# Design review: a minibinder for alkyl hydroperoxide reductase E

The target was alkyl hydroperoxide reductase E from Actinomycetes.

Target sequence: MPLEVGTVAPDFTLKDQNNQNVCLSDYRGHKNVLIVFYPLAFTGICQGELCKVRDELPKFQNDNAEILAISVGPPPTHKIWAAEQGYTFPLLSDFWPHGAVAQTYGVFNDSAGYPNRGTFVIDKDGIIRFAEMNGPGEPRDQAAWEKALTALDS

Starting binder sequence: SKEEEKRRRYYLWALGYLYHMRKAMRRLGKSHKEQRDNIAEFIDWAFGGSKAVWQIMMAHLPRLMEIFKIEDEKEYEREFKKFAKELIKLLMAA

In silico complex, binder last:
Amino acid sequence: MPLEVGTVAPDFTLKDQNNQNVCLSDYRGHKNVLIVFYPLAFTGICQGELCKVRDELPKFQNDNAEILAISVGPPPTHKIWAAEQGYTFPLLSDFWPHGAVAQTYGVFNDSAGYPNRGTFVIDKDGIIRFAEMNGPGEPRDQAAWEKALTALDS
Amino acid sequence: SKEEEKRRRYYLWALGYLYHMRKAMRRLGKSHKEQRDNIAEFIDWAFGGSKAVWQIMMAHLPRLMEIFKIEDEKEYEREFKKFAKELIKLLMAA
């Protein structure tokens, strides 16, 4: 079960596609954070969702917000995918321990071995303000992400 | 068993990444040397938790690189699937 709204977002440090550490708590006091868990790099629904993020990136990455896309691929996989597709936002590797962050957030699909489509918006105090989970075959509504981020700035 | 199914699924997942990385690297214009270096790094990450598994993957790296040179996409898919099927058997036996 995904973590509920009002929960303190569990901290993590994960490698991005350029092998640099990204720590969630570094955004406290600075930016709201959109976390997008997804099943696997190179797959159609995941690519469709992240290409839409790429095409509308200022909505999700700006002075007040950051987007972190998280899946179980190791950094060299994410590096090649990001270069191919033009993804400039962080693609974080939940590779080792395998799926540990996705499990902590309650979105890991144990039978499949990768995350469900879990989405969280975390405010500048580190509190989850939006939480949804779709199955691996169910694309998400990105207008809801933008709305959740915009609501925090009011 | 459940543990064997999880291990097999992990290997299939990792081999699926290799399949797609070749197409992406070719689209990016990566040289064969660059492709090999990226794949070796991937093998360290994905298969480096077991010496036996890592050794199997590194021993098969030359054959994988020959498969990556296949120009026809349908032939590449067919040859990669044959390679992966054989490799899964070796990985599961390790």
């Amino acid at each position: 079960m995904p973590l509920e709204v009002g929960t303190v977002a569990p901290d993590f440090t994960l490698k991005d596609q350029n092998n640099q550490n990204v720590c969630l708590s570094d955004y406290r006091g600075h930016k709201n954070v959109l976390i997008v868990f997804y099943p696997l790099a190179f797959t159609g629904i995941c690519q469709g969702e992240l290409c839409k993020v790429r095409d509308e990136l200022p909505k999700f990455q700006n002075d007040n917000a950051e987007i972190l896309a998280i899946s179980v691929g190791p950094p060299p996989t994410h590096k090649i995918w990001a270069a191919e597709q033009g993804y400039t936002f962080p693609l974080l590797s939940d590779f080792w321990p395998h799926g540990a962050v996705a499990q902590t957030y309650g979105v890991f699909n144990d039978s499949a071995g990768y995350p469900n489509r879990g989405t969280f918006v975390i405010d500048k105090d580190g509190i989850i303000r939006f939480a949804e989970m779709n199955g691996p075959g169910e694309p998400r509504d990105q207008a809801a992400w933008e709305k959740a981020l915009t609501a925090l700035d009011s | 068993s459940k543990e064997e199914e999880k291990r097999r699924r992990y290997y299939l997942w990792a081999l699926g990444y290799l399949y797609h990385m070749r197409k992406a690297m070719r689209r990016l214009g990566k040289s064969h040397k660059e492709q090999r270096d990226n794949i070796a790094e991937f093998i360290d990450w994905a298969f480096g938790g077991s010496k036996a598994v890592w050794q199997i993957m590194m021993a098969h790296l030359p054959r994988l690189m020959e498969i990556f040179k296949i120009e026809d996409e349908k032939e590449y898919e067919r040859e990669f699937k044959k390679f992966a099927k054989e490799l899964i058997k070796l990985l599961m036996a390790a």

All structures and changes in binding described here were computed, not measured.

## 1. A24L

The A24L variant's predicted engagement with the target faded. In the binder's first helix, A24 had rested against target F42 and E84. With leucine the binder could not be placed reliably, suggesting too little room for a larger side chain. The starting design remained the incumbent.

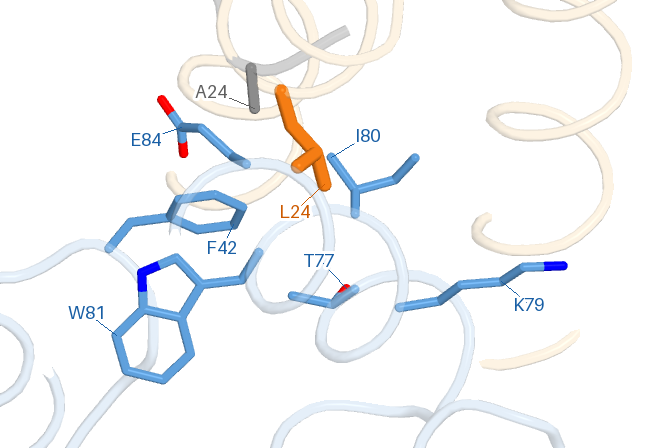
A24L laid onto the earlier pose near target F42, I80, W81 and E84, with the old side chain gray, the new one orange and target residues blue. Each close-up shows one of several predicted models, with close polar atoms joined by dashes; only those that persist from model to model count as bonds in the text.

## 2. E41L

E41L was expected to leave the complex about as stable as before. Glutamate and leucine both met target P76 from the second helix, so that contact apparently needed no charge. Binder Y10 gained target H98, while binder M21 lost target T77. The swap was not kept.

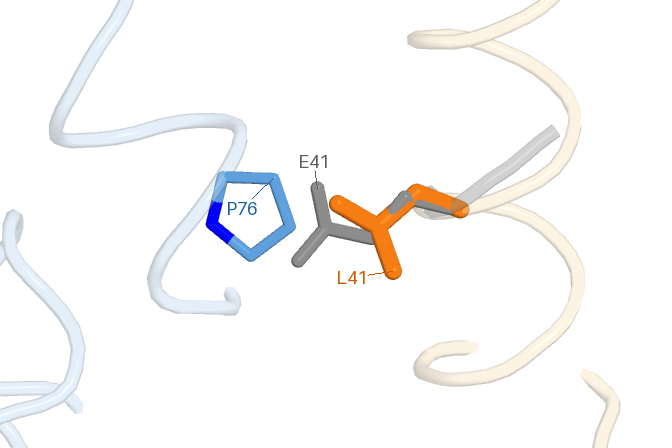
E41L beside target P76.

## 3. F42V

Introducing F42V gave a large improvement in predicted binding. The binder's F42, in the second helix, had lain against target P74 and P76; valine kept only P76, and the pose shifted. Binder Y10 and W13 reached target W96, and W13 formed a hydrogen bond to the backbone of target F95.

In exchange, binder Y17 lost its hydrogen bond to target G73, and binder H20 and M21 left target F42. The smaller side chain may have let the helices settle more favorably. This variant became the incumbent.

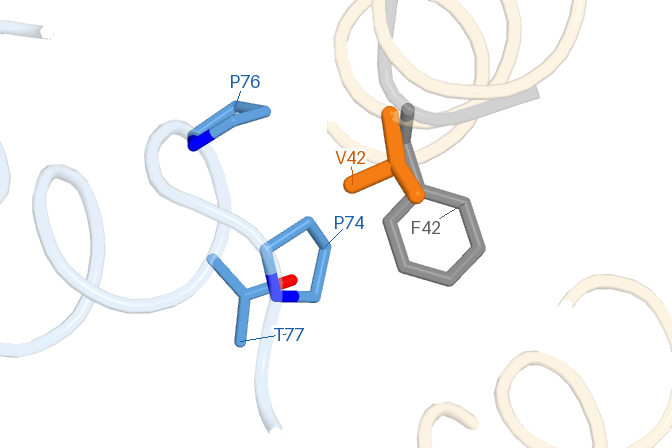
Binder F42V with target P74, P76 and T77.

## 4. E41M

The modelled interaction between the target and the E41M variant suffered badly. Binder E41 had contacted target P76, but methionine left no dependable pose. Leucine had been tolerated here before F42V, so charge loss alone was a doubtful explanation, and the contacts offered no other.

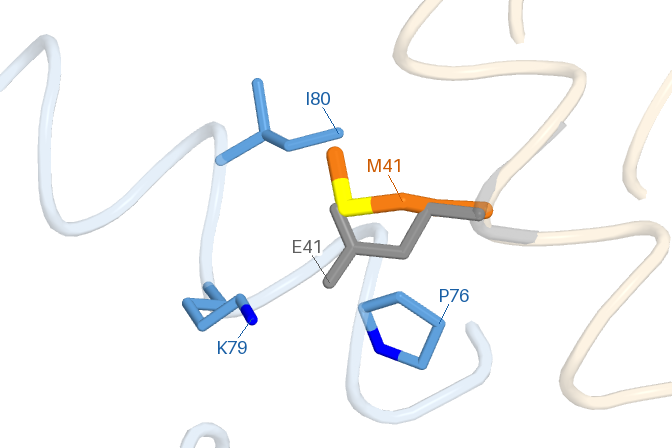
E41M superimposed on the earlier pose, near target P76, K79 and I80.

## 5. Y17S

The Y17S variant's engagement with the target was predicted to hold steady. From the first helix, Y17 had covered target G73, P74, T77 and F95, whereas serine only grazed T77. Binder W13 also lost target W96 and its hydrogen bond to F95. The contacts did not explain why these losses cost so little. The incumbent kept its tyrosine.

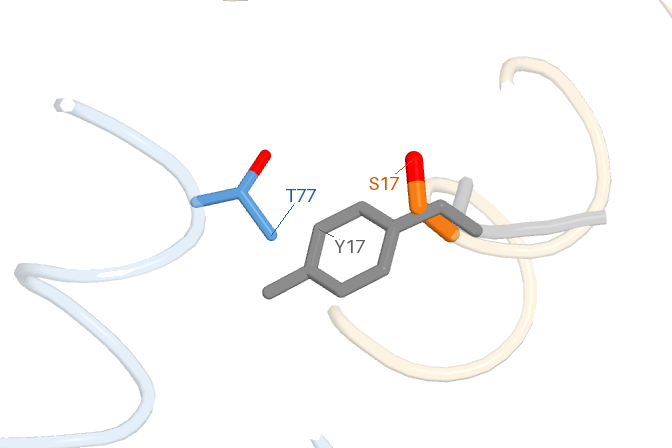
Y17S near target T77, with the old binder laid onto the new pose.

## 6. V42M

V42M was expected to weaken the complex greatly. Binder V42 had sat against target P76, and with methionine the binding arrangement became uncertain. Since phenylalanine had also fared worse than valine, the position seemed to prefer a compact side chain beside the rigid proline ring.

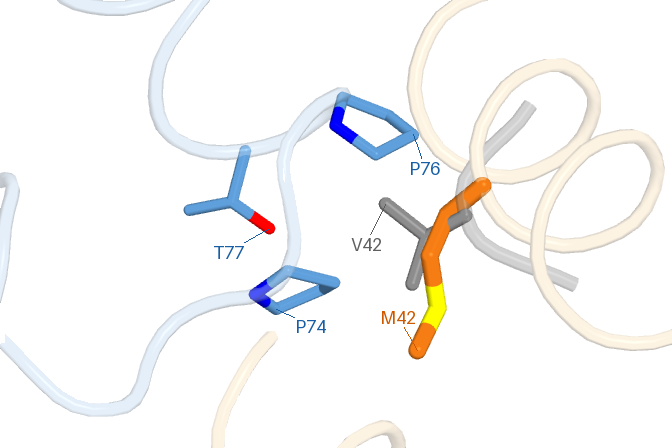
V42M with target P74, P76 and T77.

## 7. A14Q

Introducing A14Q brought a steep decline in predicted binding. In the first helix, A14 had touched target F95; the glutamine variant had no trustworthy placement. A long, polar side chain probably fitted poorly where a methyl group had met the aromatic residue.

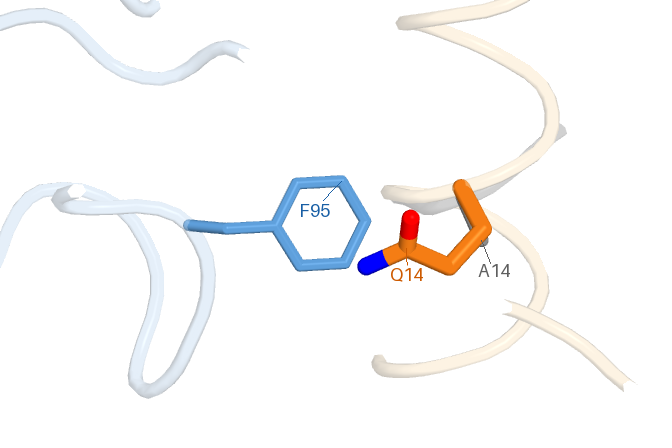
A14Q overlaid on the earlier pose beside target F95.

## 8. Y17F

The computed interaction between the target and the Y17F variant suffered. Phenylalanine kept tyrosine's contacts with target G73, P74, T77 and F95 and added L40 and V72. Binder W13, however, gained target G113 while losing V72, W96 and its hydrogen bond to F95. Serine had also removed the hydroxyl without a penalty, so the rearranged packing seemed the likelier cause.

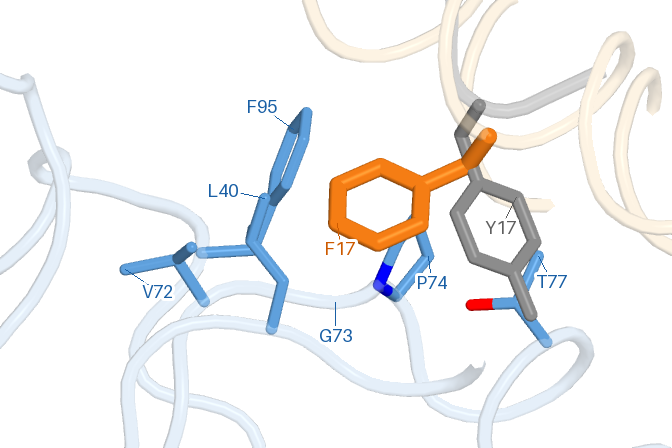
Y17F among target L40, V72, G73, P74, T77 and F95, with the old binder laid onto the new pose.

## 9. M21N

The M21N variant's predicted engagement faded sharply. M21, in the first helix, had only brushed target T77, and asparagine made no lasting contact. Binder W13 also lost target V72 and F95, hydrogen bond included. The nonpolar methionine may have helped seat the helix in a way that a short, polar amide could not.

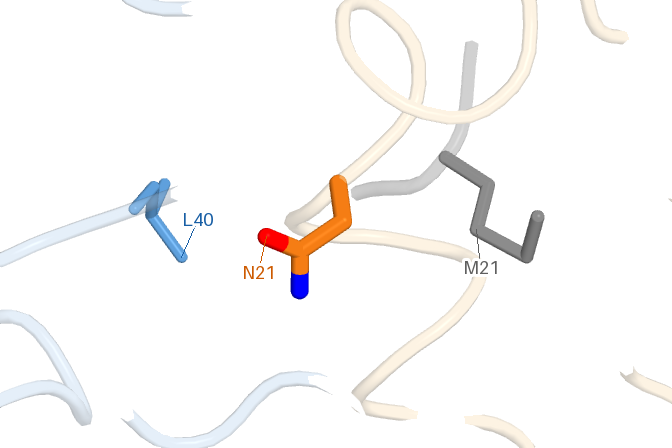
M21N near target L40, with the old binder overlaid on the new pose.

## 10. A24E

A24E was expected to weaken the complex severely. Binder A24 had leaned on target F42, and glutamate yielded no credible pose. As with leucine, bulk was a plausible cause, perhaps compounded by placing a charge against an aromatic ring.

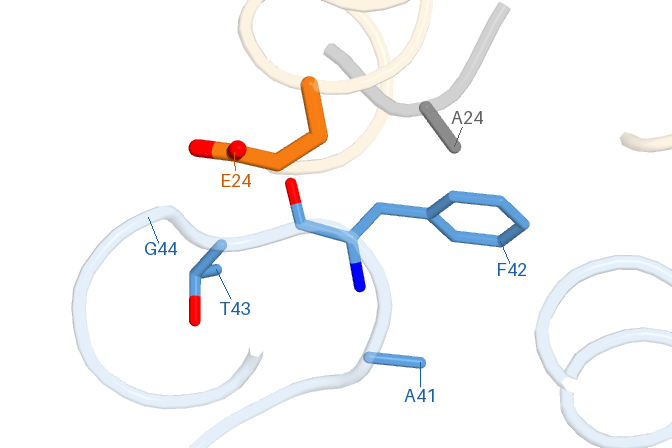
A24E with target A41, F42, T43 and G44.

## 11. A14T

Introducing A14T produced a large drop in predicted binding. Alanine's contact with target F95 gave way to an unresolved binding position. Threonine is much shorter than glutamine, so even modest branching or polarity appeared too much at this site.

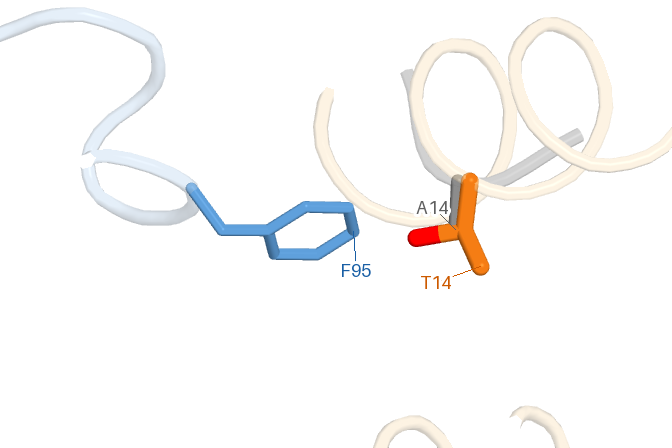
A14T beside target F95.

## 12. H20M

The predicted interaction between the target and the H20M variant suffered. In the first helix, H20 had contacted target L40, while methionine met target F42 instead. A flexible chain may have suited this hydrophobic patch less well than a flat ring. The incumbent still carried F42V alone.

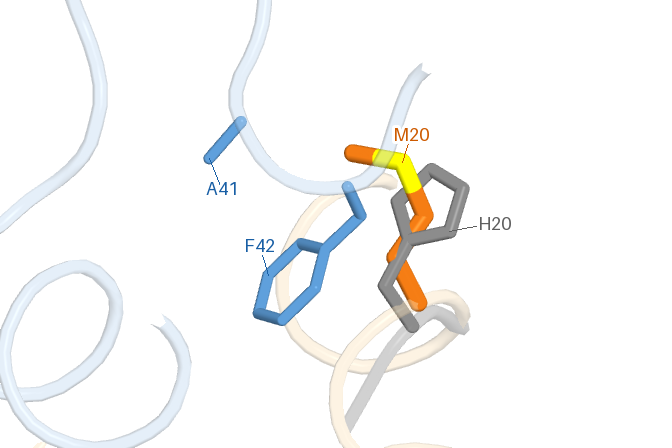
H20M near target A41 and F42, with the old binder laid onto the new pose.

## 13. A46E

The A46E variant's predicted engagement intensified greatly. A46, in the second helix, had just skimmed target F95; glutamate reached target P74, and the pose shifted. Binder R9 gained a hydrogen bond to the backbone of target S111, and binder Y17 gained target A41 and F42. Binder Y10 left target F95 and W96, and binder W13 lost its hydrogen bond to F95.

No salt bridge appeared for E46, so the benefit probably came from its longer reach and the reseating of the binder. The new incumbent was F42V/A46E.

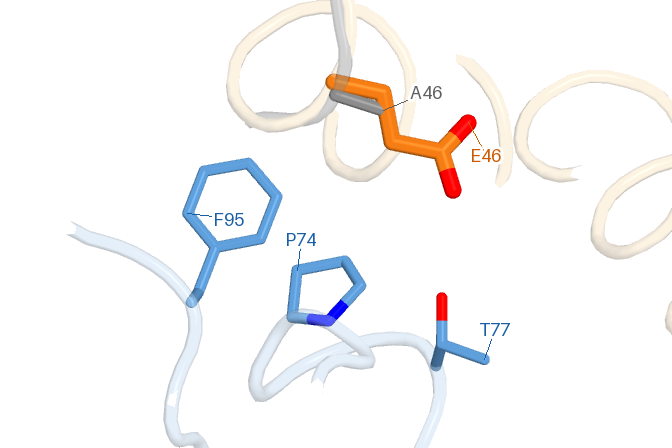
A46E with target P74, T77 and F95, the old binder superimposed on the new pose.

## 14. W13I

W13I was expected to strengthen the complex substantially. In the first helix, W13 had lain against target H98, whereas isoleucine met target G113. Binder R9 now pressed against target S111 and A112, and binder Y17 regained its hydrogen bond to the backbone of target G73. Replacing the bulky indole may have let the helix sit closer to these loops. W13I/F42V/A46E became the incumbent.

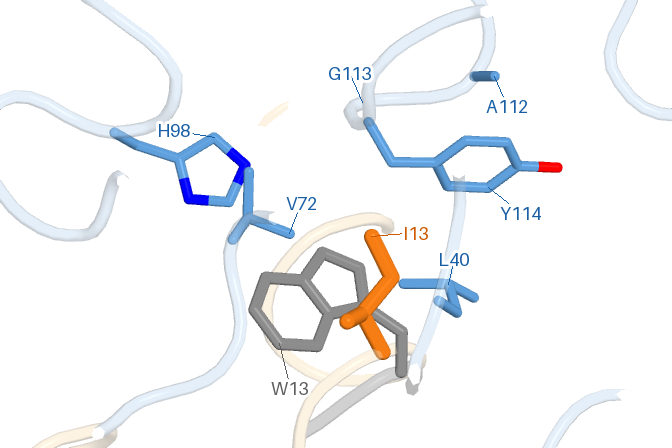
W13I among target L40, V72, H98, A112, G113 and Y114.

## 15. H20W

Introducing H20W gave no appreciable shift in predicted binding. Tryptophan kept histidine's contact with target F42 and added L40 and T43. The site apparently had room for a larger ring but did not reward it, and the swap was set aside.

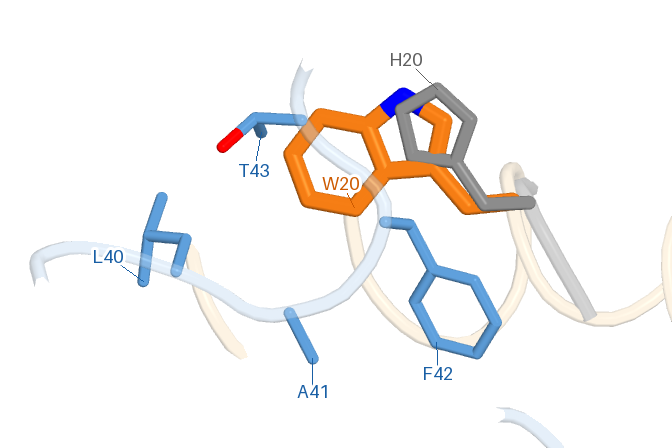
H20W with target L40, A41, F42 and T43.

## 16. A24L

On this incumbent, the modelled interaction between the target and the A24L variant suffered heavily. Leucine kept alanine's contacts with target F42 and E84 and added I80 and W81, but binder M21 lost target T77. The added contacts may have reflected crowding, with leucine wedging the binder away from the target helix.

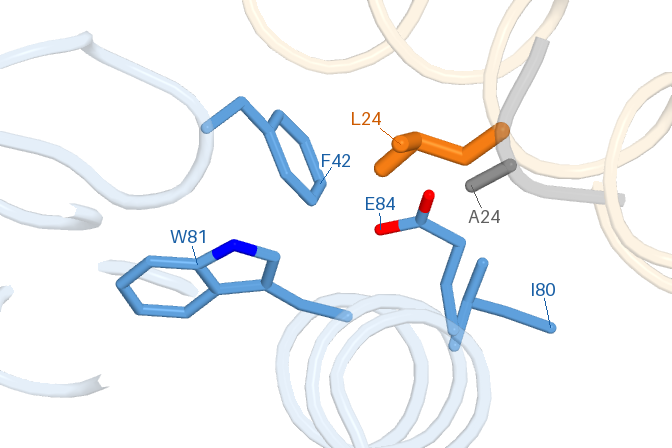
A24L against target F42, I80, W81 and E84.

## 17. M25V

The M25V variant's computed engagement faded sharply. Both side chains touched target I80 from the first helix, but other contacts loosened: binder R9 lost its packing with target S111, binder Y17 with target P74, and binder R27 with target E84. Valine, shorter and less favorable in a helix, may have altered how the whole helix lay.

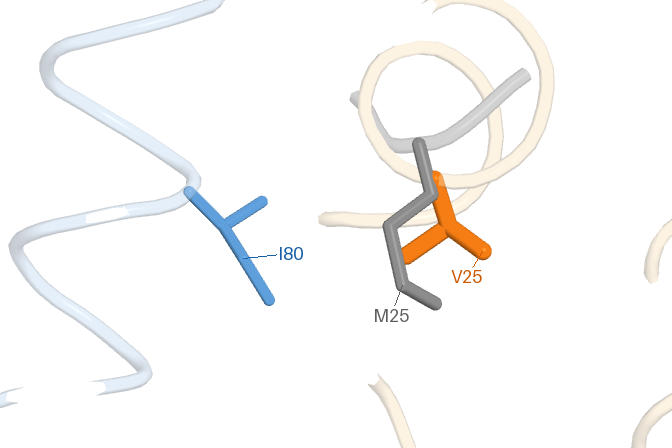
M25V beside target I80.

## 18. Y10S

Y10S was expected to leave the strength of the complex essentially unchanged. In the first helix, Y10 had met target H98, while serine found no consistent partner. Binder R9 traded packing against target S111 for G113. The ring seemed dispensable in this pose, but the swap was not carried forward.

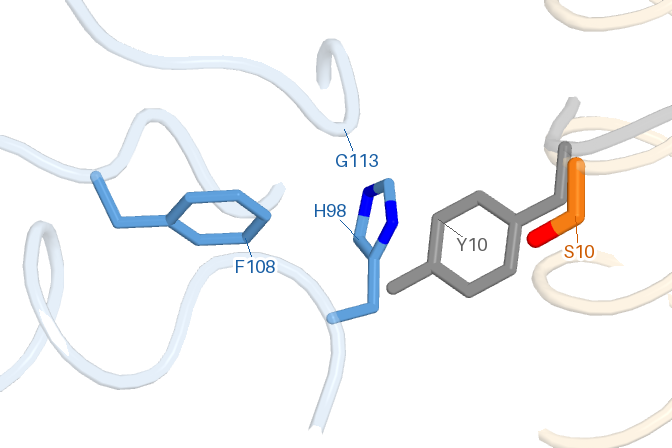
Y10S with target H98, F108 and G113.

## The resulting design and the target's preferences

The best design was W13I/F42V/A46E, predicted to bind far better than the start, with a confidently modelled interface.

Final binder sequence: SKEEEKRRRYYLIALGYLYHMRKAMRRLGKSHKEQRDNIAEVIDWEFGGSKAVWQIMMAHLPRLMEIFKIEDEKEYEREFKKFAKELIKLLMAA

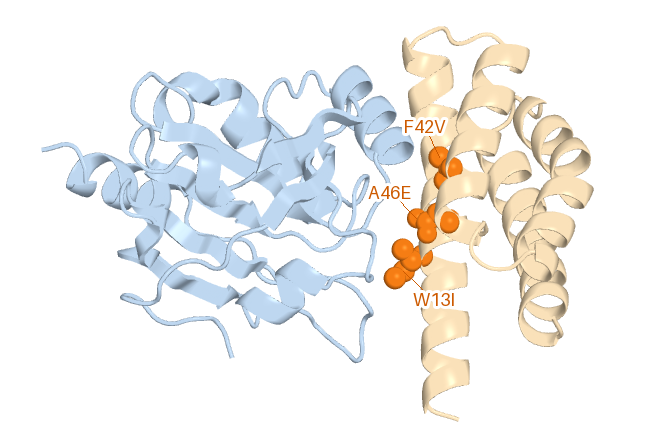
The whole final complex, with the target pale blue, the binder pale orange and the side chains changed by W13I/F42V/A46E as orange spheres.

The first helix carried most of the modelled interface. Binder R9 hydrogen-bonded to the backbone of target D110 and S111, and binder Y17 to that of target G73. Binder H20, M21, A24, M25 and L28 together covered the patch around target F42 and I80, while binder R27 formed a salt bridge with target E84. From the second helix, E41, V42, W45 and E46 covered target P74 to P76 and F95. Binder R9, R27, L28 and W45 were never varied, so their importance rested on contacts alone.

In the binder, the predictions favored compact hydrophobic side chains at 13 and 42, glutamate at 46, alanine at 14 and 24, methionine at 21 and 25, and a ring at 20. They tolerated serine at 10 or 17 and leucine at 41, each in the one background tried. They argued against enlarging 14 or 24, shortening 21 or 25, phenylalanine at 17 or 42, and methionine at 20, 41 or 42. Overall, they favored side chains that appeared to let both helices seat well over those that merely added contacts.